Reading a nanobody interface on a Knr4/Smi1-like protein

The target is a Knr4/Smi1-like domain-containing protein from Chroococcidiopsis, possibly just one domain of it.

Target sequence: MEDIWKGIEAWLAVNAPELLDSLKPGATEAEIQETESFLGVSLPEDVKAFYRIHDGQWAWYDKPELERYNSLYNLHRFLPLSRLREEWKIWLDVFENLEPEYQWVTLNSGETIPTWSEKFIPLTSDGCGDAYFLDLSAVLLGGNVGQIIENRKCNGLYPVASSFRVWLEMFIADLEAGRYWYDGEIMVVAR

The starting binder is a 119-residue nanobody: QVQLQESGGGLVQAGGSLRLSCAASGTDILFKAMGWYRQAPGKQREWVAGIEFAGFTGYADFVKGRFTISRDNAKNTVFLQMNSLKPEDTAVYYCNRGPTERRSKNDPWGKGTQVTVSS

Predicted structure:
């Protein structure tokens, strides 16, 4: 994970120094263990190694006077472990009160599964109910335990990468290929 | 069609309290970041407070510690609790999406609710 962060930080230092400034100091082992206990899961080693270097990003609500989104990935911020726990708890409470059309998704197989599970760990947020989840479920979507999935306001679940490390390697490749640029406010997909 | 209806304004003495409500229809505010804005006579509309999906909140410095934003998703409603009101808080108050520039340019503004704080 040091290689991943070095690649991201190098790109941000040149192209988006405000986003570099948004990176929080690394989480302690105690904070990681507290998060695992709170969630009732074991986090993959690549996810824990990522958080040891930077505990996500501070967001607009931490420093509202700066008026910054801090959107690093596809309009999303990486959540600090404290906000990750709060976001997970909100999903737990919200899901049971959703209209039935938001609670269930029908896969191409014809199988109907829940749109959320307590084994879906929110890694990011756009502030509007979109998230990239770490999928620690064994059975719901198929694929790999520890895969990355995108939730689009409970309107669909979309596998994105087989692991957290693969997901970030794809992101770095996109940055280095010039597929993103920073407009001074948000990351924009280059054409 | 999205509609926003602000209410709860009125005349209050300095140091008093008011609670504003923003009822939304034509959209589900659960999946929105929502904010309160205000416009005093002769001034531009300015952001006051914001709340996002997970309940994380932020406040403009001039209201920090005095105002509290909240939401009730079941009622599709956003609230602004205003305490320790000052004459400079006199304005028409509006709700809308986002404390940020994530609003659609076509998002409507409501009529707002007048807050008047006497000295």
């Amino acid at each position: 994970m040091e290689d991943i962060w070095k690649g991201i930080e190098a790109w941000l230092a040149v192209n988006a120094p405000e986003l570099l400034d948004s990176l929080k100091p690394g989480a302690t082992e105690a904070e990681i263990q507290e998060t695992e206990s709170f969630l009732g899961v074991s986090l993959p080693e690549d996810v824990k190694a990522f958080y040891r270097i930077h505990d996500g990003q501070w967001a607009w609500y931490d420093k509202p006077e700066l008026e910054r989104y801090n959107s690093l990935y596809n309009l999303h911020r990486f959540l600090p472990l404290s906000r990750l726990r709060e976001e997970w708890k909100i999903w737990l409470d919200v899901f049971e009160n959703l209209e039935p059309e938001y609670q269930w998704v029908t896969l191409n197989s014809g199988e109907t599964i829940p749109t959320w599970s307590e084994k879906f760990i929110p890694l990011t947020s756009d502030g509007c109910g979109d998230a990239y989840f770490l999928d620690l479920s064994a059975v719901l979507l198929g694929g790999n335990v520890g895969q990355i999935i995108e939730n689009r306001k409970c309107n669909g679940l979309y596998p994105v990468a087989s692991s957290f490390r693969v997901w970030l390697e794809m992101f770095i490749a996109d940055l280095e290929a010039g597929r993103y640029w920073y407009d001074g406010e948000i990351m924009v997909v280059a054409r | 069609q999205v509609q926003l209806q602000e209410s709860g304004g009125g005349l209050v003495q300095a140091g008093g309290s008011l609670r504003l409500s923003c009822a939304a229809s034509g959209t589900d505010i659960l999946f929105k970041a929502m904010g309160w804005y205000r416009q005093a006579p002769g001034k531009q509309r300015e952001w006051v407070a914001g709340i996002e999906f997970a309940g994380f909140t932020g406040y403009a410095d001039f209201v920090k510690g005095r105002f509290t934003i909240s939401r009730d998703n079941a009622k599709n409603t956003v609230f602004l609790q205003m305490n320790s009101l000052k004459p400079e808080d006199t304005a028409v108050y509006y709700c809308n999406r986002g404390p940020t520039e994530r609003r659609s340019k076509n998002d409507p503004w409501g009529k707002g609710t007048q807050v008047t704080v006497s000295s």

Numbering runs sequentially along each chain, not by an antibody scheme. The target's site combines helical residues (Trp60, Tyr61, Glu87, Ile90, Trp91) with loop residues (Tyr69, Arg77, Gly127 to Gly129). All structures and binding effects here are computed rather than measured, and may be mistaken. Each mutant is made from, and compared with, the best design so far, called the template.

1. Is the A33E, A54D mutant predicted to improve on the template? Result: No, it is a large step backward. In the template, Ala33 in CDR1 grazes target Gly127 and Cys128, while Ala54 in CDR2 rests against target Glu87. The mutant has no reliable pose. Asp54 may be repelled by Glu87, though either new acid could be responsible.

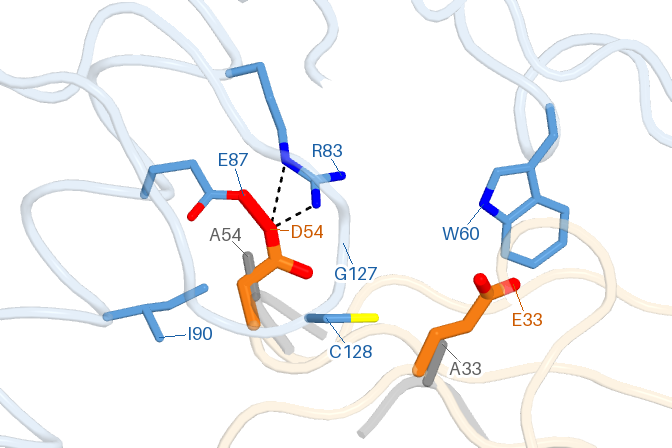
A33E and A54D near target Trp60, Glu87, Gly127 and Cys128, with old side chains gray, new ones orange and target residues blue. Only one of the repeated predictions is pictured each time, with dashes for its possible hydrogen bonds; the text goes by what most predictions agree on, which may be fewer bonds.

2. How do I51V and F56D affect binding strength? Result: Predicted strength decreases. CDR2 position 51 hardly reaches the target either way. Phe56, in the same loop, lies against target Tyr61, Arg83 and Glu86. Asp56 keeps Tyr61 and forms a salt bridge with Arg83, but sits near the negative Glu87. The bridge apparently does not repay the lost ring.

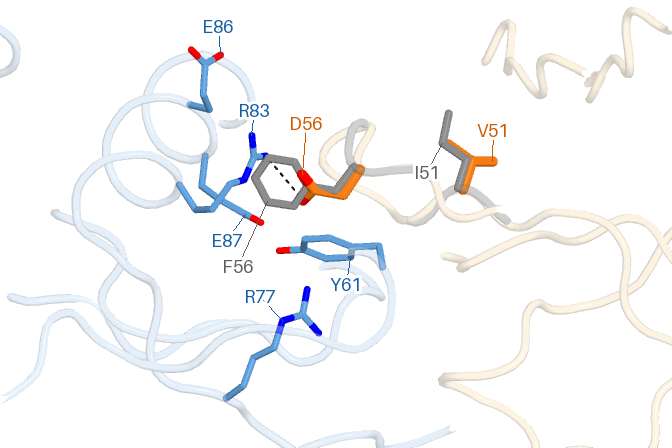
F56D and I51V with target Tyr61, Arg83, Glu86 and Glu87.

3. Suppose E52V and A54W are present. Is this a poorer binder? Result: Yes, a much poorer one is predicted. Glu52 in CDR2 hydrogen-bonds to target Trp60, forms a salt bridge with Arg77 and touches Tyr61 and Gly127. Valine can make neither polar bond, and tryptophan may crowd position 54. No dependable pose emerges.

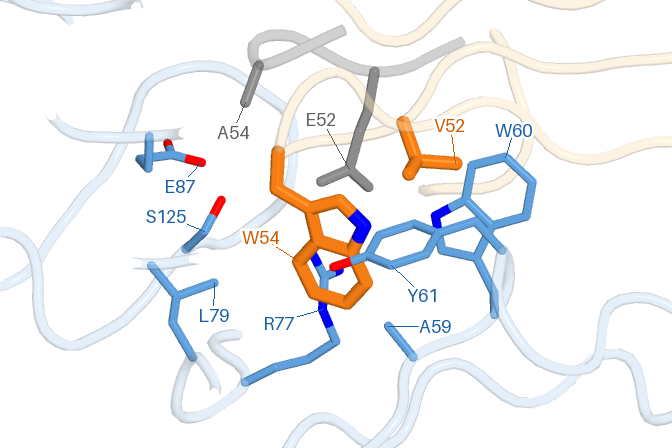
A54W and E52V, laid onto the earlier pose, with target Trp60, Tyr61, Arg77 and Glu87.

4. Should we expect D28T with E101T to improve on the template? Result: Yes, a predicted improvement, and this mutant becomes the template. Asp28 in CDR1 only brushes target Tyr102, and Thr28 makes no lasting contact. In CDR3, Thr101 packs against target Tyr69, replacing Glu101's backbone hydrogen bond. Binder Arg103 gains a salt bridge with target Asp183 and contact with Ile186. Shedding two negative charges may suit this acidic target.

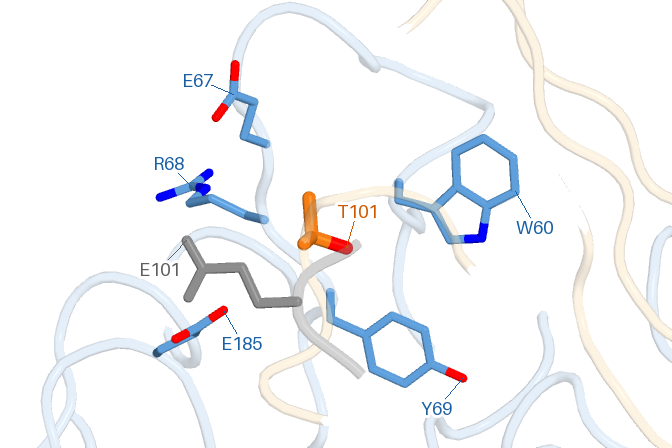
E101T, with the old binder laid onto the new pose, near target Trp60, Glu67, Tyr69 and Glu185.

5. What is the impact of P99F and T100G in CDR3? Result: Predicted binding strength increases, and both are carried forward. Pro99 touches target Trp60, whereas Phe99 reaches both Trp60 and Tyr69, plausibly a good fit among aromatic rings. Position 100 has no consistent contact before or after. Binder Phe31 gains target Trp91 and Leu98, although the recent Thr101 and Arg103 contacts disappear.

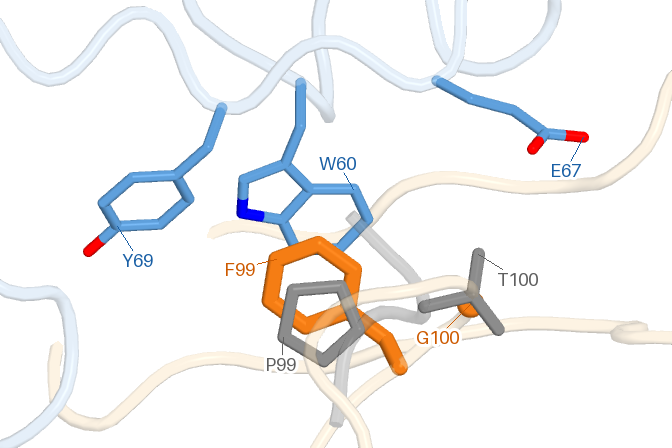
P99F and T100G with target Trp60, Glu67 and Tyr69.

6. Would F31M and F56Q make the binder poorer? Result: Yes, far poorer in the prediction. Phe31 in CDR1 contacts target Trp91, Leu98, Tyr102 and Lys153, while methionine retains only Lys153. Gln56 holds target Tyr61 and Arg83 but loses Glu86. Flexible chains seem to cover these surfaces less well than rings, though the two losses cannot be separated.

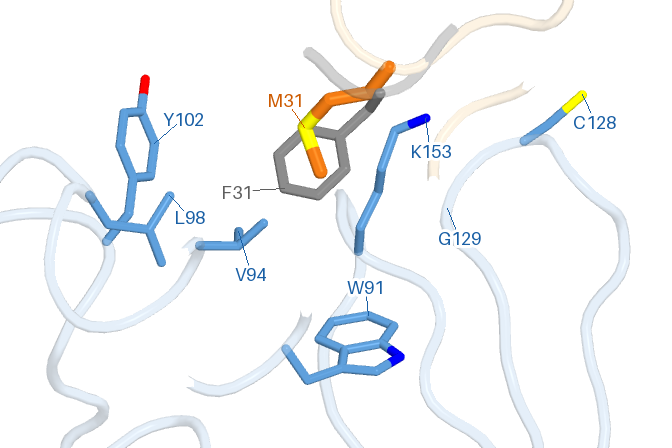
F31M with target Trp91, Leu98, Tyr102 and Lys153.

7. Is E52V with R102F predicted to beat the template? Result: No, it falls far behind. Val52 again gives up the bonds to target Trp60 and Arg77, and phenylalanine replaces a CDR3 arginine that rests on target Tyr69. The pose is uncertain. Val52 is a suspect, being shared with mutant 3, but is never tested alone.

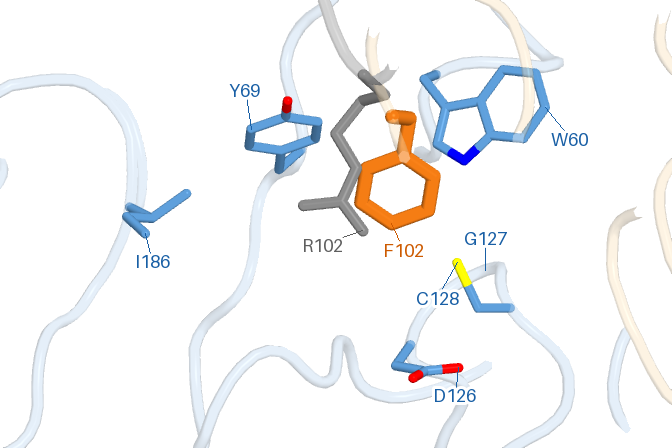
R102F with target Trp60, Tyr69 and Ile186.

8. What do F53V and T57L in CDR2 do to binding? Result: Predicted strength drops sharply. Phe53 nestles against target Glu87, Ile90, Trp91, Cys128 and Gly129, and its backbone hydrogen-bonds to that of Gly127. Thr57 merely skims target Trp60 and Tyr61. With no trustworthy pose for the mutant, we can only infer that valine is too small for the hydrophobic patch.

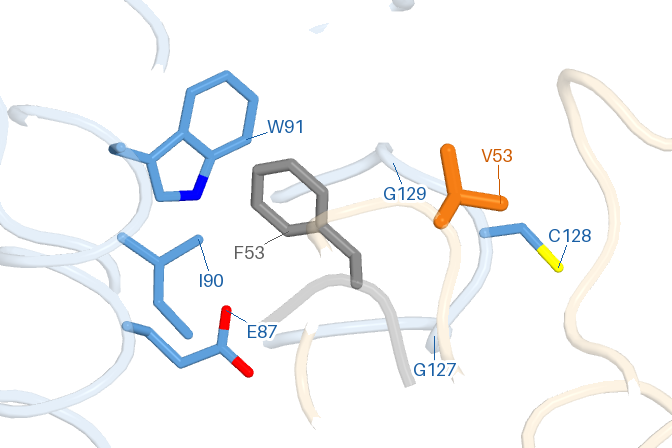
F53V with target Ile90, Trp91, Gly127, Cys128 and Gly129.

9. Suppose K32N and A33H are present in CDR1. Does the binder become poorer? Result: No, it is predicted to be better, and becomes the template. Position 32 stays marginal, near target Cys128. His33 reaches target Trp60, which alanine does not, perhaps supplying useful ring contact. Binder Phe99 trades Trp60 for target Ile186, while binder Leu30 and Thr101 gain target Val94 and Pro64, respectively.

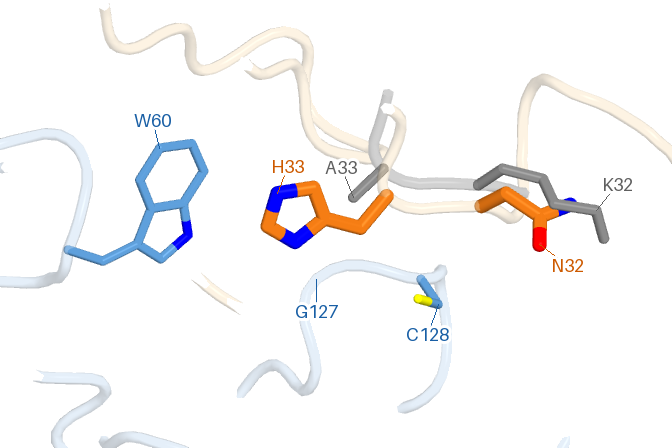
A33H and K32N with target Trp60, Gly127 and Cys128.

10. Is the E52S, A54I mutant a predicted improvement? Result: No, a major setback. Serine is uncharged and probably too short to replace Glu52 between target Trp60 and Arg77. Isoleucine adds bulk where Ala54 meets target Glu87. Either change could explain why the mutant finds no convincing pose.

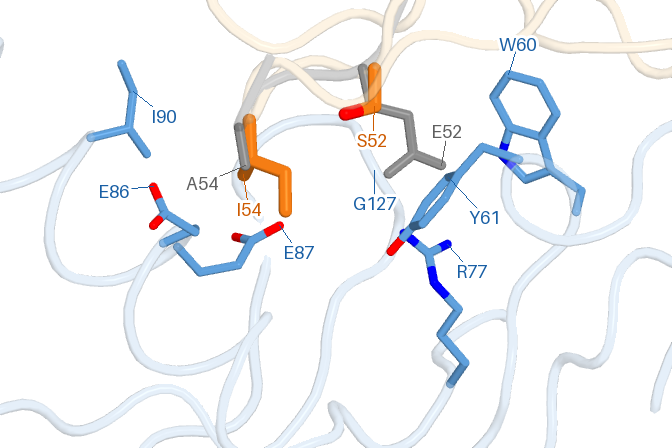
E52S and A54I, laid onto the earlier pose, with target Trp60, Arg77 and Glu87.

11. How does binding respond to L30Y and F99I? Result: It is predicted to weaken. In CDR1, Leu30 touches target Val94, whereas Tyr30 touches Leu98 instead. Ile99 keeps target Tyr69 but loses Ile186, suggesting that the ring's reach is useful. Binder Glu52 also loses its packing against target Trp60.

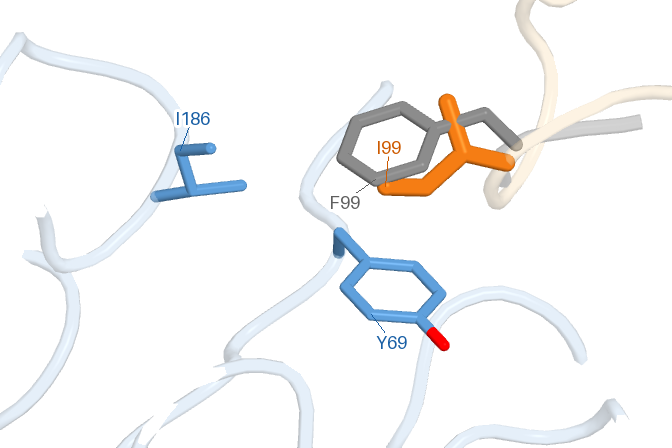
F99I with target Tyr69 and Ile186.

12. With N32Q and T101H, would the binder be poorer? Result: Yes, a poorer one is predicted. Gln32, like asparagine, scarcely meets target Gly127 and Cys128. His101 exchanges threonine's contact with target Pro64 for one with Glu67. These small shifts do not clearly explain the decline.

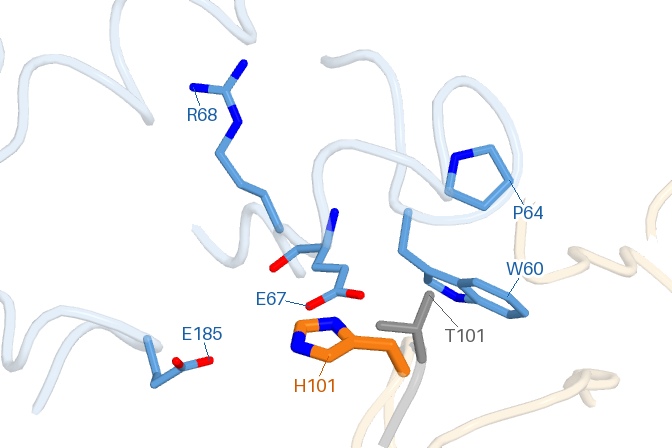
T101H with target Pro64 and Glu67.

13. Does T28R with F53W improve on the template? Result: No, the two are predicted to be roughly equal, and the template stays. Thr28 by now hydrogen-bonds to target Tyr102. Arg28 loses that bond, keeps the packing and adds a salt bridge with target Glu99. Trp53 preserves phenylalanine's contacts and adds a hydrogen bond to target Glu87. A larger ring appears to fit, without net gain for this pair.

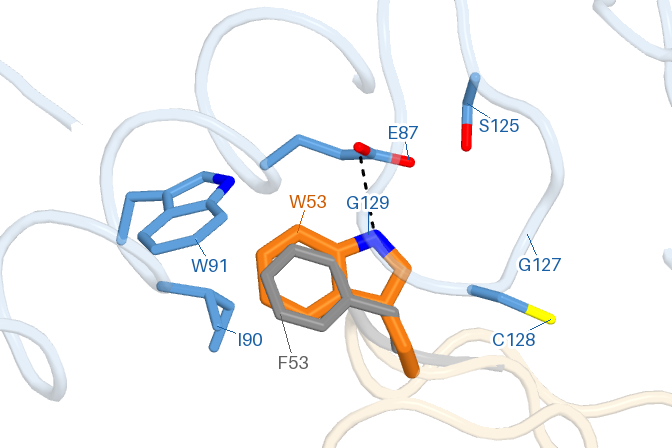
F53W with target Glu87, Ile90, Trp91 and Gly127.

14. What effect do F31Y and G50S have on binding strength? Result: A large decrease is predicted. Tyr31 keeps target Lys153 but loses Trp91, Leu98 and Tyr102, so its hydroxyl may be unwelcome on this largely hydrophobic patch. In CDR2, Ser50 presses on target Trp60, which glycine only grazes, and could be crowding it.

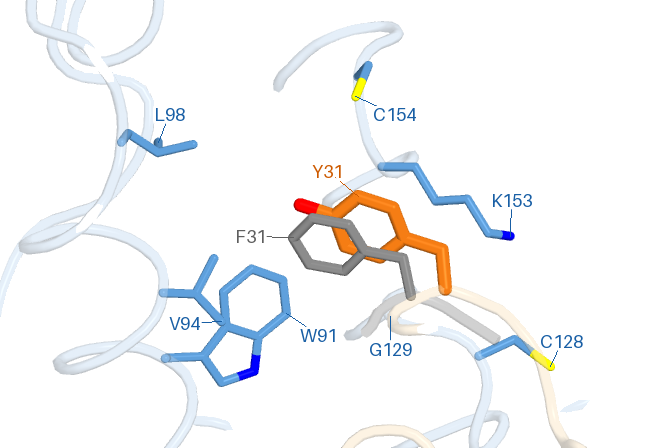
F31Y with target Trp91, Leu98 and Lys153.

15. Suppose the binder carries H33Y and G58I. Is it poorer? Result: Yes, markedly so in the prediction. Tyr33 contacts target Trp60, as histidine does. In CDR2, Ile58 meets target Trp60 and Tyr61, which glycine hardly touches. Binder Ala54 and Phe56 lose target Glu87 and Glu86, respectively, suggesting that the added bulk displaces the loop.

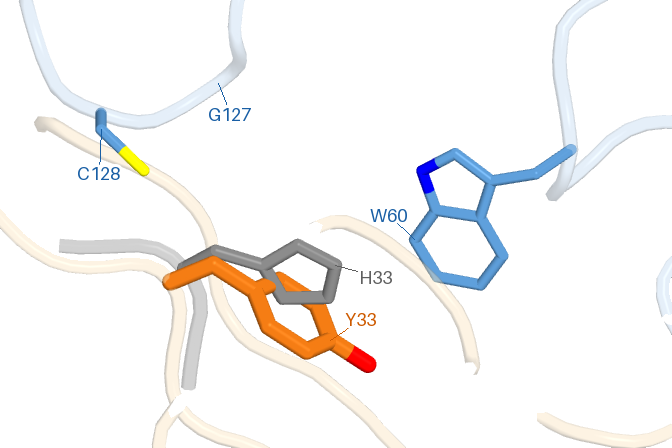
H33Y with target Trp60, Gly127 and Cys128.

16. Is E52P with G100N predicted to be an improvement? Result: No, a long step backward. Proline cannot reproduce Glu52's bonds to target Trp60 and Arg77, and it constrains the backbone. Asn100 replaces a glycine lying just beside target Trp60 and Tyr69. No credible pose remains to tell the two effects apart.

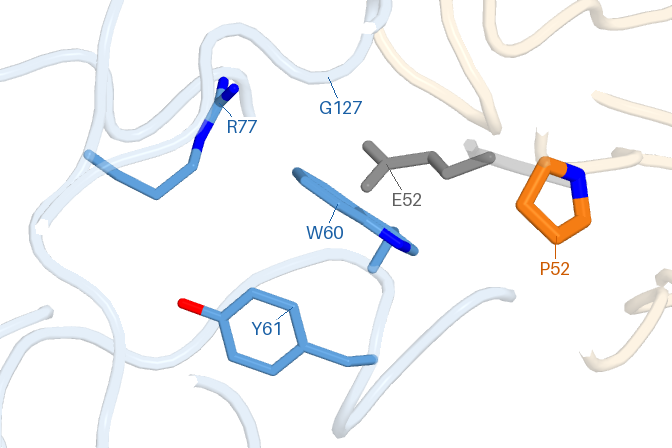
E52P with target Trp60, Tyr61, Arg77 and Gly127.

The best design overall is mutant 9, carrying D28T, K32N, A33H, P99F, T100G and E101T. It is predicted to bind far better than the start, with a confidently modelled interface.

Final sequence: QVQLQESGGGLVQAGGSLRLSCAASGTTILFNHMGWYRQAPGKQREWVAGIEFAGFTGYADFVKGRFTISRDNAKNTVFLQMNSLKPEDTAVYYCNRGFGTRRSKNDPWGKGTQVTVSS

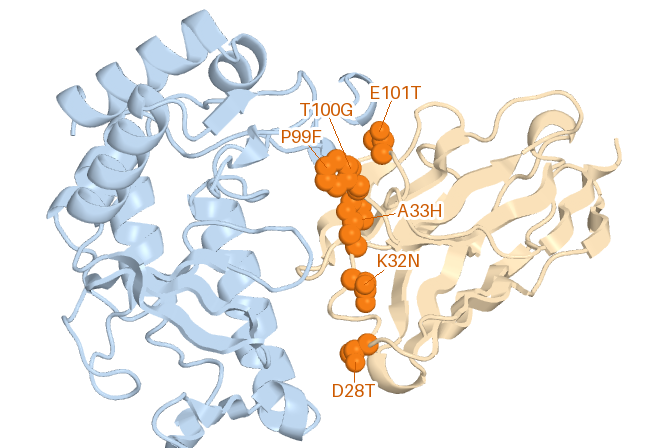
The whole final complex, with the target pale blue, the binder pale orange and side chains that differ from the start as orange spheres.

What does this target want? Since substitutions come in pairs, preferences at single positions are inferences. In CDR2, the predictions favor Glu52 bonded to target Trp60 and Arg77, as every mutant replacing it loses a reliable pose. They also favor phenylalanine or tryptophan at 53 against target Ile90 and Trp91, a small Ala54, and Phe56 against target Tyr61 and Arg83.

In CDR1, they favor Phe31 on the target's Trp91 and Leu98 patch, Leu30 on Val94 and His33 on Trp60. In CDR3, they favor Phe99 against target Tyr69 and Ile186, followed by Gly100 and Thr101, with Arg102 forming a salt bridge to target Glu185. They argue against adding acids near target Glu87, swapping Phe31 for methionine or tyrosine, and enlarging binder positions 50, 54 or 58.